The target was an SRPBCC domain-containing protein from Bacteria, and the binder was a minibinder of 90 residues.

Target sequence: MNVSSPNRVRHSYTQSLIASPEKVFPLLCPVRELDWARGWNPTMVRSHSGAAEADCVFTTPGTPDDTIWIITRHEPKQLRLEMAMVTPRRTVGKLEISLSGDGDNGTLAEVAYTHTSLGPAGDEFLQGFTHDWYQNFMEEWEAELNHYLSTGTKLPG

Starting binder sequence: MSEAMRTYLALKAEFESIKGNAGKLTGEEHFMALYYLRSAVYREIVRVLNSPEVKADRGTLAKLRALKEEVRVLARDVAREMAKEREANQ

The two are predicted to dock like this:
Amino acid sequence: MNVSSPNRVRHSYTQSLIASPEKVFPLLCPVRELDWARGWNPTMVRSHSGAAEADCVFTTPGTPDDTIWIITRHEPKQLRLEMAMVTPRRTVGKLEISLSGDGDNGTLAEVAYTHTSLGPAGDEFLQGFTHDWYQNFMEEWEAELNHYLSTGTKLPG
Amino acid sequence: MSEAMRTYLALKAEFESIKGNAGKLTGEEHFMALYYLRSAVYREIVRVLNSPEVKADRGTLAKLRALKEEVRVLARDVAREMAKEREANQ
Repeated sequence: MNVSSPNRVRHSYTQSLIASPEKVFPLLCPVRELDWARGWNPTMVRSHSGAAEADCVFTTPGTPDDTIWIITRHEPKQLRLEMAMVTPRRTVGKLEISLSGDGDNGTLAEVAYTHTSLGPAGDEFLQGFTHDWYQNFMEEWEAELNHYLSTGTKLPG
Repeated sequence: MSEAMRTYLALKAEFESIKGNAGKLTGEEHFMALYYLRSAVYREIVRVLNSPEVKADRGTLAKLRALKEEVRVLARDVAREMAKEREANQ
């Protein structure tokens, strides 16, 4: 057994969403994301409520294997959501989301992903997990959410 | 003038045209404006930002990044106005 310094990258981004935190928070859910997130394709969800909740487990397609997620914190009143995700033989990650009101019936959503490499496949993934990539990823997420919040439909294309 | 700078100027002009009309739009016109910002401007900026020519041209890179931010903000503002219209019509 070897103990070593991690190969780990963290990025954070604050989204500006056009609806209140109380309207946004329920949409941050593996089931509800089917309504707004393009390409979101969970393969399994285990939940007592049928929605996001603490200890909810779900899977999404991944490479080299499907990604396994667990919701480790789900606190609607505090507007906090945290998940861990494992892509076997690639990475172990953490998603942290904090919502706050923006003073104008909108939401500031601070979204942070941290990934730790498990070996060569993870090292390769982290080389592509750049600041610019993350910023584009978060801006796409913001646009998808704001489109859904304004129209009730998924952003085309 | 470089090809990268010509591309920036073309994208900037298209953005300014959409922006100049955004305050006059309602309903379906807002939806189409938001779609054009996303499809005709934002996506093209991202594609050009990834090109080797632009990565090597720091001045043009900075301009394209600034334009991308302007597009993002305008798209959000259009979505907000569209949401207000929906709420007011309920």

Every structure and every ranking below was computed, and none of it was tested at the bench.

The first candidate carried a single substitution in helix 3 of the binder, E69D, and it underperformed the starting design in silico. Binder E69 sat close to the target's E139, an acid facing an acid. D69 stayed near the same residue with the same negative charge, so the unfavorable pairing remained. Aspartate is one carbon shorter than glutamate, but the contacts at this position did not show why that should matter. The one other recorded change was that binder R38, in helix 2, no longer packed against the target's L155. The starting design remained the current lead.

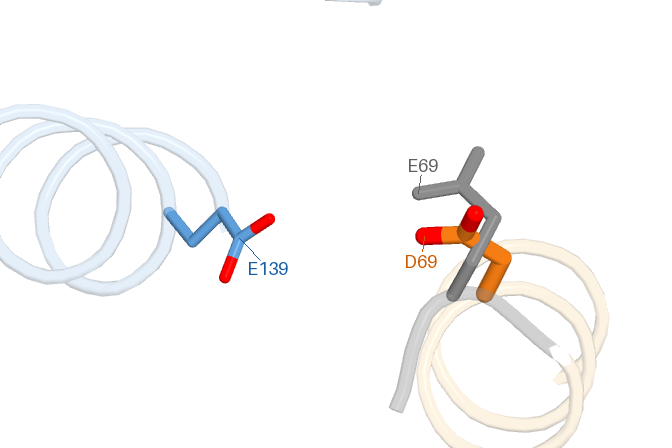
E69D in the binder, with the old side chain in gray, the new one in orange and the target's E139 in blue. In every panel, a dashed line is a polar contact in that particular model; the text goes by what most predictions agree on, which may be fewer bonds.

The second candidate carried A83V, also in helix 3, and it too underperformed the current lead in silico. A83 was a small residue resting against the target's S150, and V83 still touched that serine. The differences appeared around it: binder R80 lost its packing on the target's I18 and binder R86 lost its packing on T151, while binder R38 gained a contact with N146. The likely reason is size, since valine's extra bulk may have disturbed neighbors that had been well placed. The alanine stayed.

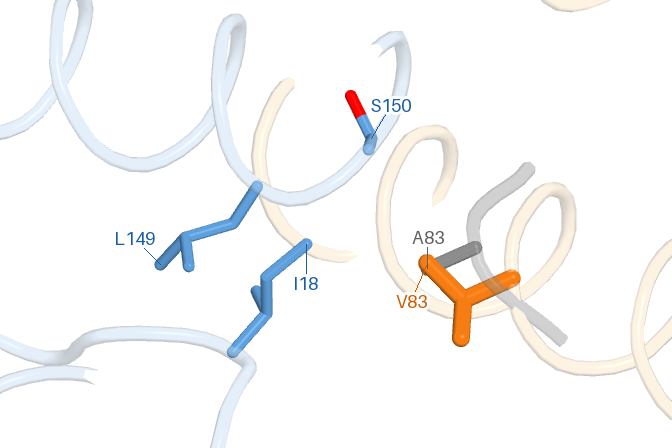
A83V in the binder, shown with I18, L149 and S150 of the target.

Next came R72I, in the middle of helix 3. This candidate underperformed the current lead in silico by a wide margin. R72 had formed a salt bridge with the target's E142 and packed on E139. With isoleucine there, the model no longer placed the binder with any confidence, so no new contacts could be read. The inference is about charge: an uncharged, greasy side chain cannot answer two acids as an arginine can. R72 was retained.

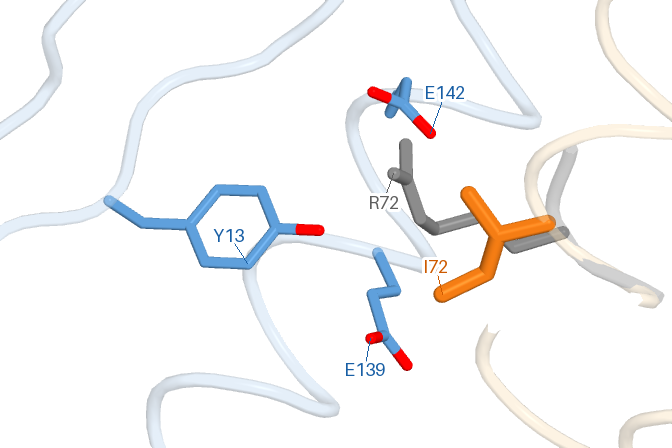
R72I laid onto the earlier design's pose, with Y13, E139 and E142 of the target.

The following candidate moved toward the end of helix 3 with R86E, and it fell far short of the current lead in silico. R86 had made a hydrogen bond to the backbone of the target's S150 and had packed on S150 and T151. The glutamate variant had no reliable predicted placement. Reversing the charge and shortening the side chain probably cost that hydrogen bond, although without a trustworthy pose this stays an inference. The lead did not change.

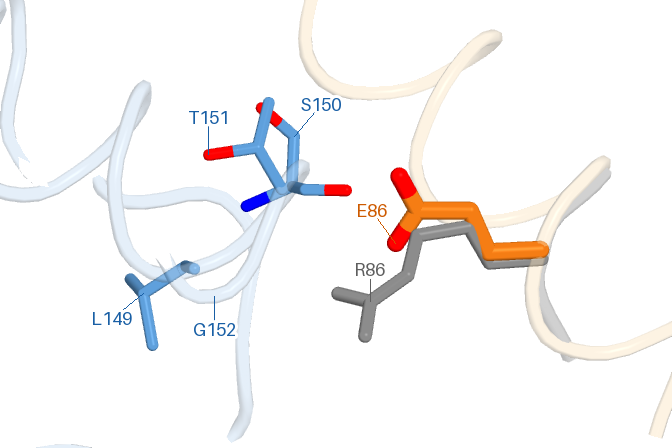
R86E laid onto the earlier design's pose, with L149, S150, T151 and G152 of the target.

Position 72 was then revisited with R72F, and this candidate also underperformed the current lead in silico by a wide margin. The starting point was the same: R72 bridged to the target's E142 and lay against E139. Phenylalanine is large and aromatic where isoleucine is smaller and branched, yet again the binder lost its dependable placement. What the two replacements shared was the missing positive charge, which is the simplest explanation for both results. R72 stayed in the lead.

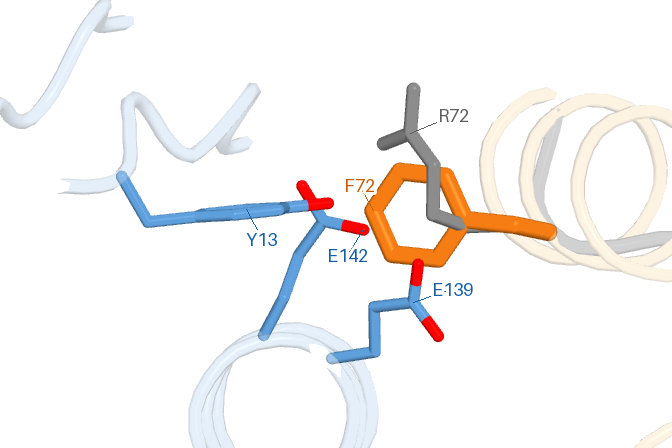
R72F laid onto the earlier design's pose, with Y13, E139 and E142 of the target.

One helical turn further along, a candidate tried R76H, and it underperformed the current lead in silico by a wide margin. R76 had made a hydrogen bond to the target's S16 and packed on it. H76 kept both of those contacts and even added packing on I18. The contacts therefore do not explain the drop, and it is better to say so than to invent a cause. The arginine was kept.

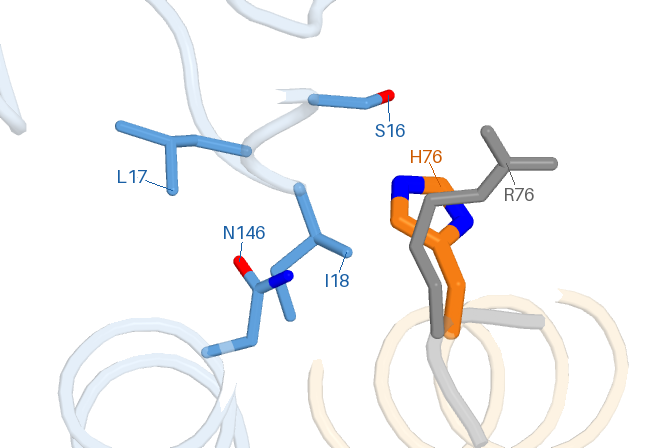
R76H in the binder, with S16, L17, I18 and N146 of the target.

The next candidate carried A79R, and it fell well below the current lead in silico. A79 was a tiny side chain that only grazed the target's I18, N146 and S150. The arginine variant gave no pose that could be relied on. A long, charged side chain was probably a poor match for a spot lined by uncharged residues. Alanine remained at 79.

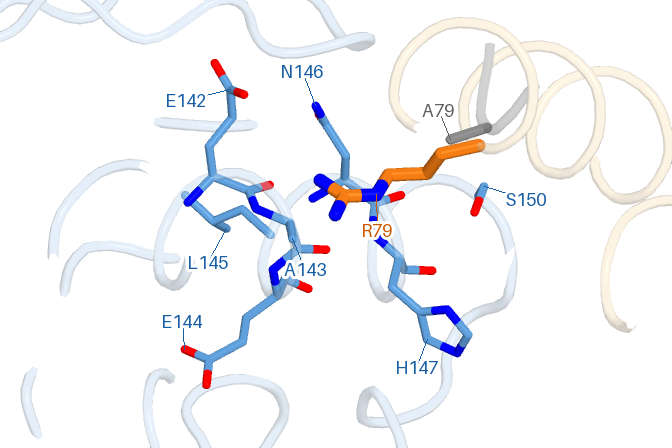
A79R laid onto the earlier design's pose, with E142, A143, E144, L145, N146, H147 and S150 of the target.

Three substitutions then arrived together: F31I in helix 2, and A79V and R80Y in helix 3. The candidate underperformed the current lead in silico by a wide margin. F31 had packed on the target's H147, A79 had made only light contact, and R80 had packed on I18 while forming a salt bridge with D102. None of the three new side chains had a reliable predicted position. Losing the charge at 80 may have contributed, but nothing separates its effect from those of the other two. All three were dropped.

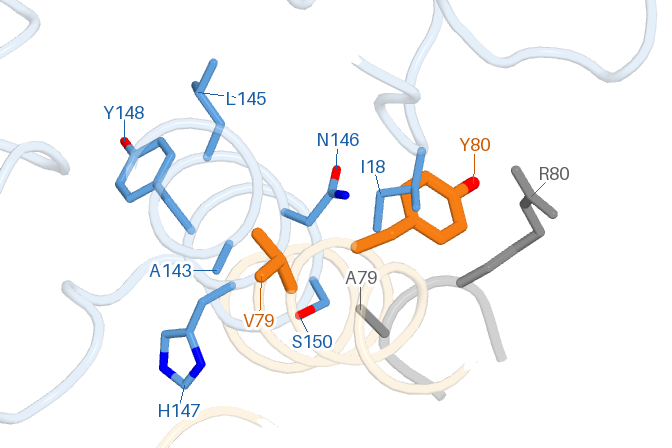
R80Y and A79V laid onto the earlier design's pose, with I18, A143, L145, N146, H147, Y148 and S150 of the target.

Another triple followed, F31T, R65N and M82K, and it underperformed the current lead in silico, though less severely. T31 gave up the packing on the target's H147 and only grazed T151. N65 lost the salt bridge that R65 had formed with D132. K82 still packed on S150 and T151, just as M82 had. Binder R76 also lost its packing on S16. The lost contacts at 31 and 65 are reasonable suspects, but the blame cannot be divided. The lead stood.

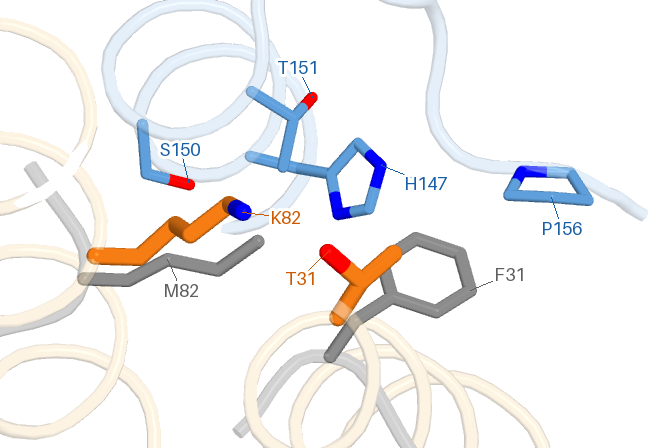
M82K and F31T in the binder, with H147, S150, T151 and P156 of the target.

The next candidate combined F31S and R38L in helix 2 with R72Q in helix 3, and it fell far behind the current lead in silico. In the lead, binder R38 formed a salt bridge with the target's E140 and packed on A143 and L155, despite lying near the target's own R38. S31 and L38 made no lasting contact, and Q72 packed on I18 instead of meeting the acids. The binder was also predicted to sit differently on the target. Two positive charges that had faced acids were gone, which may have helped undo the original arrangement. The lead was left as it was.

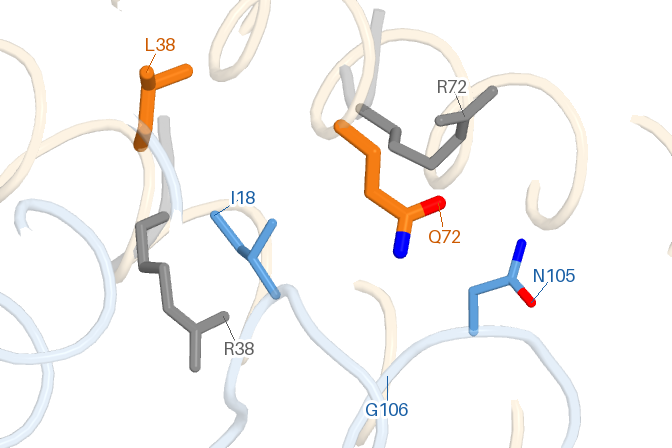
R72Q and R38L, with the old binder laid onto the new pose, near I18, N105 and G106 of the target.

A79L came next, alone, and this candidate outperformed the current lead in silico. Where A79 had only grazed the target, L79 packed on N146, H147 and S150, and the backbone of residue 79 made a hydrogen bond to S150. Binder R76 also gained packing on I18. Leucine is larger than alanine but uncharged, so it could plausibly fill space here in a way the arginine did not. A79L was carried forward, and the design containing it became the current lead.

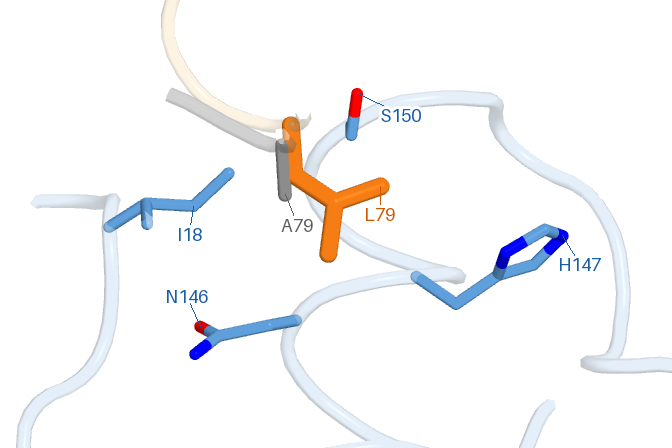
A79L in the binder, with I18, N146, H147 and S150 of the target.

On that new lead, a candidate tried R76Y, R80E and E87Q, all in helix 3, and underperformed in silico by a wide margin. R76 had held the hydrogen bond to the target's S16 and packed on S16 and I18. R80 had packed on I18, and E87 had only brushed K23. The model gave no trustworthy position for any of the replacements. Two arginines were lost at once, one of them to an acid, and that is a plausible cause, but the three effects cannot be told apart. The lead kept its original residues.

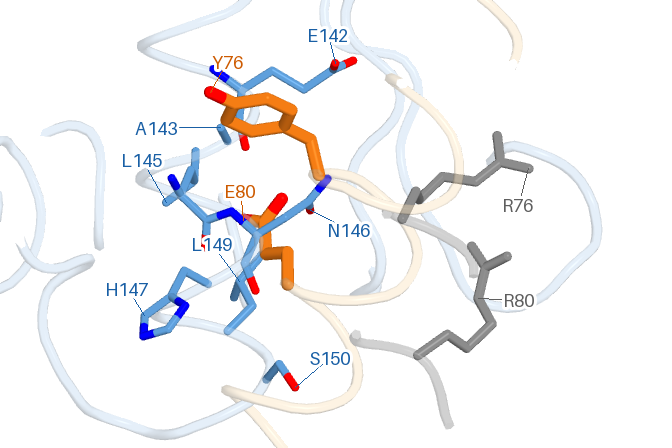
R76Y and R80E laid onto the earlier design's pose, with E142, A143, L145, N146, H147, L149 and S150 of the target.

Another triple, Y35K and L49E in helix 2 with E70Q in helix 3, outperformed the current lead in silico by a wide margin. None of the three original residues had been making steady contact in that lead. K35 now packed on the target's L155, although it also lay near R38 of the target, positive beside positive. E49 came close to D132, another pairing of like charges, and Q70 touched nothing. Elsewhere, binder E28 gained a hydrogen bond to H147, and binder F31 and M32 both packed on L155, while Y42 lost its hydrogen bond to E139. The extra contacts around L155 may account for part of the gain, but no single substitution can claim it. All three were carried forward.

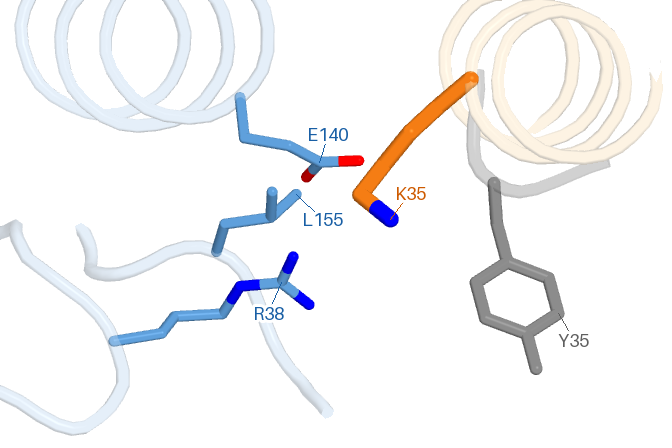
Y35K, with the old binder laid onto the new pose, near R38, E140 and L155 of the target.

The next candidate reversed an earlier step with L79A, and it matched the current lead in silico, with no clear difference between them. A79 kept packing on the target's N146 and picked up I18, but lost H147 and S150. Binder R80 regained its salt bridge with D102, and binder R38 packed on E140, while the backbone hydrogen bond from residue 83 to S150 disappeared. These gains and losses may have roughly cancelled. The lead kept L79.

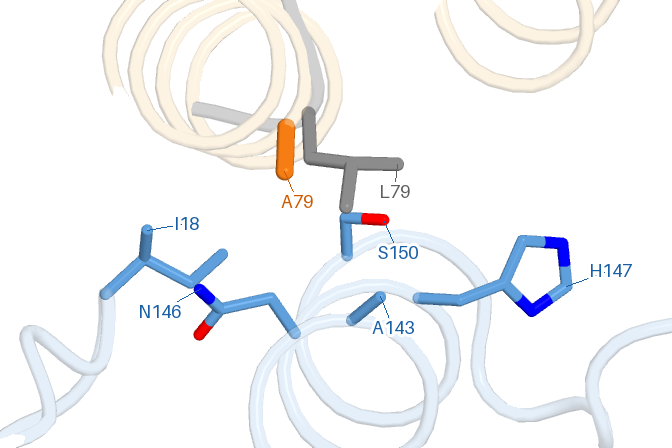
L79A in the binder, with I18, A143, N146, H147 and S150 of the target.

A further candidate joined E49D in helix 2 to R72E and A83V in helix 3, and it underperformed the current lead in silico by a wide margin. D49 stayed near the target's D132, as E49 had. V83 packed on I18 and S150, but the backbone hydrogen bond to S150 was lost. At 72, the arginine had bridged to E142 and hydrogen-bonded to Y13; E72 instead put a negative charge beside both E139 and E142. That reversal is the most natural suspect, though the three were never separated. Binder R76 also lost its contacts with S16. The lead was unchanged.

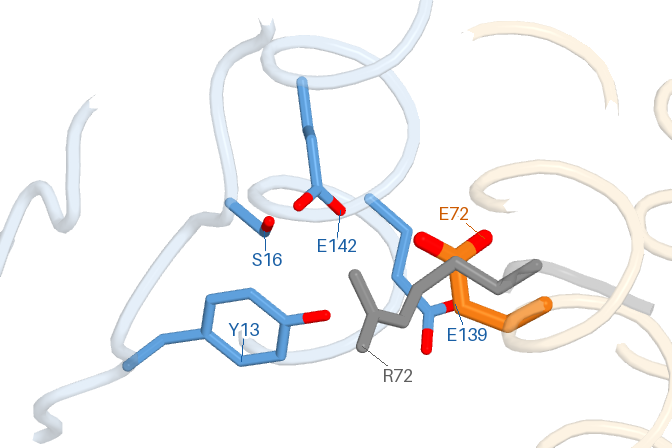
R72E in the binder, with Y13, S16, E139 and E142 of the target.

The overall best was therefore the starting design plus A79L, Y35K, L49E and E70Q, and it was predicted to be far better than the start.

Final binder sequence: MSEAMRTYLALKAEFESIKGNAGKLTGEEHFMALKYLRSAVYREIVRVENSPEVKADRGTLAKLRALKEQVRVLARDVLREMAKEREANQ

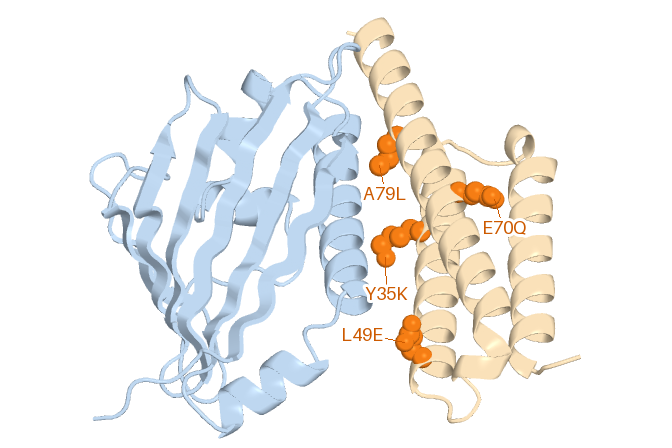
The whole final complex, with the target in pale blue, the binder in pale orange and the side chains that differ from the start as orange spheres.

What, then, did the predictions favor against this target? Its helical face is rich in acids, and the binder met them with arginine and lysine: R72 against E139 and E142, R38 against E139 and E140, R65 against D132, and K68 against E139. Position 72 gave the firmest lesson, because isoleucine and phenylalanine each failed badly there alone, and glutamine and glutamate failed in company. R76, beside S16 and I18, was also best kept; histidine did poorly even with its contacts intact. R86, near S150 and T151, should not become an acid.

Around N146, H147 and S150, position 79 called for a small or medium uncharged side chain. Leucine helped at first, alanine later did equally well, and arginine did badly. Position 83 favored alanine over the bulkier valine. Near H147 and L155, the best design used F31, M32 and K35, though position 31 was only ever changed alongside others. The benefit of K35, E49 and Q70 belongs to the group, and E49's closeness to D132 is no reason to add acids there. In short, the predictions favored positive charge facing the acids and compact, uncharged side chains near S150, and they warned against removing the arginines at 72, 76 and 86.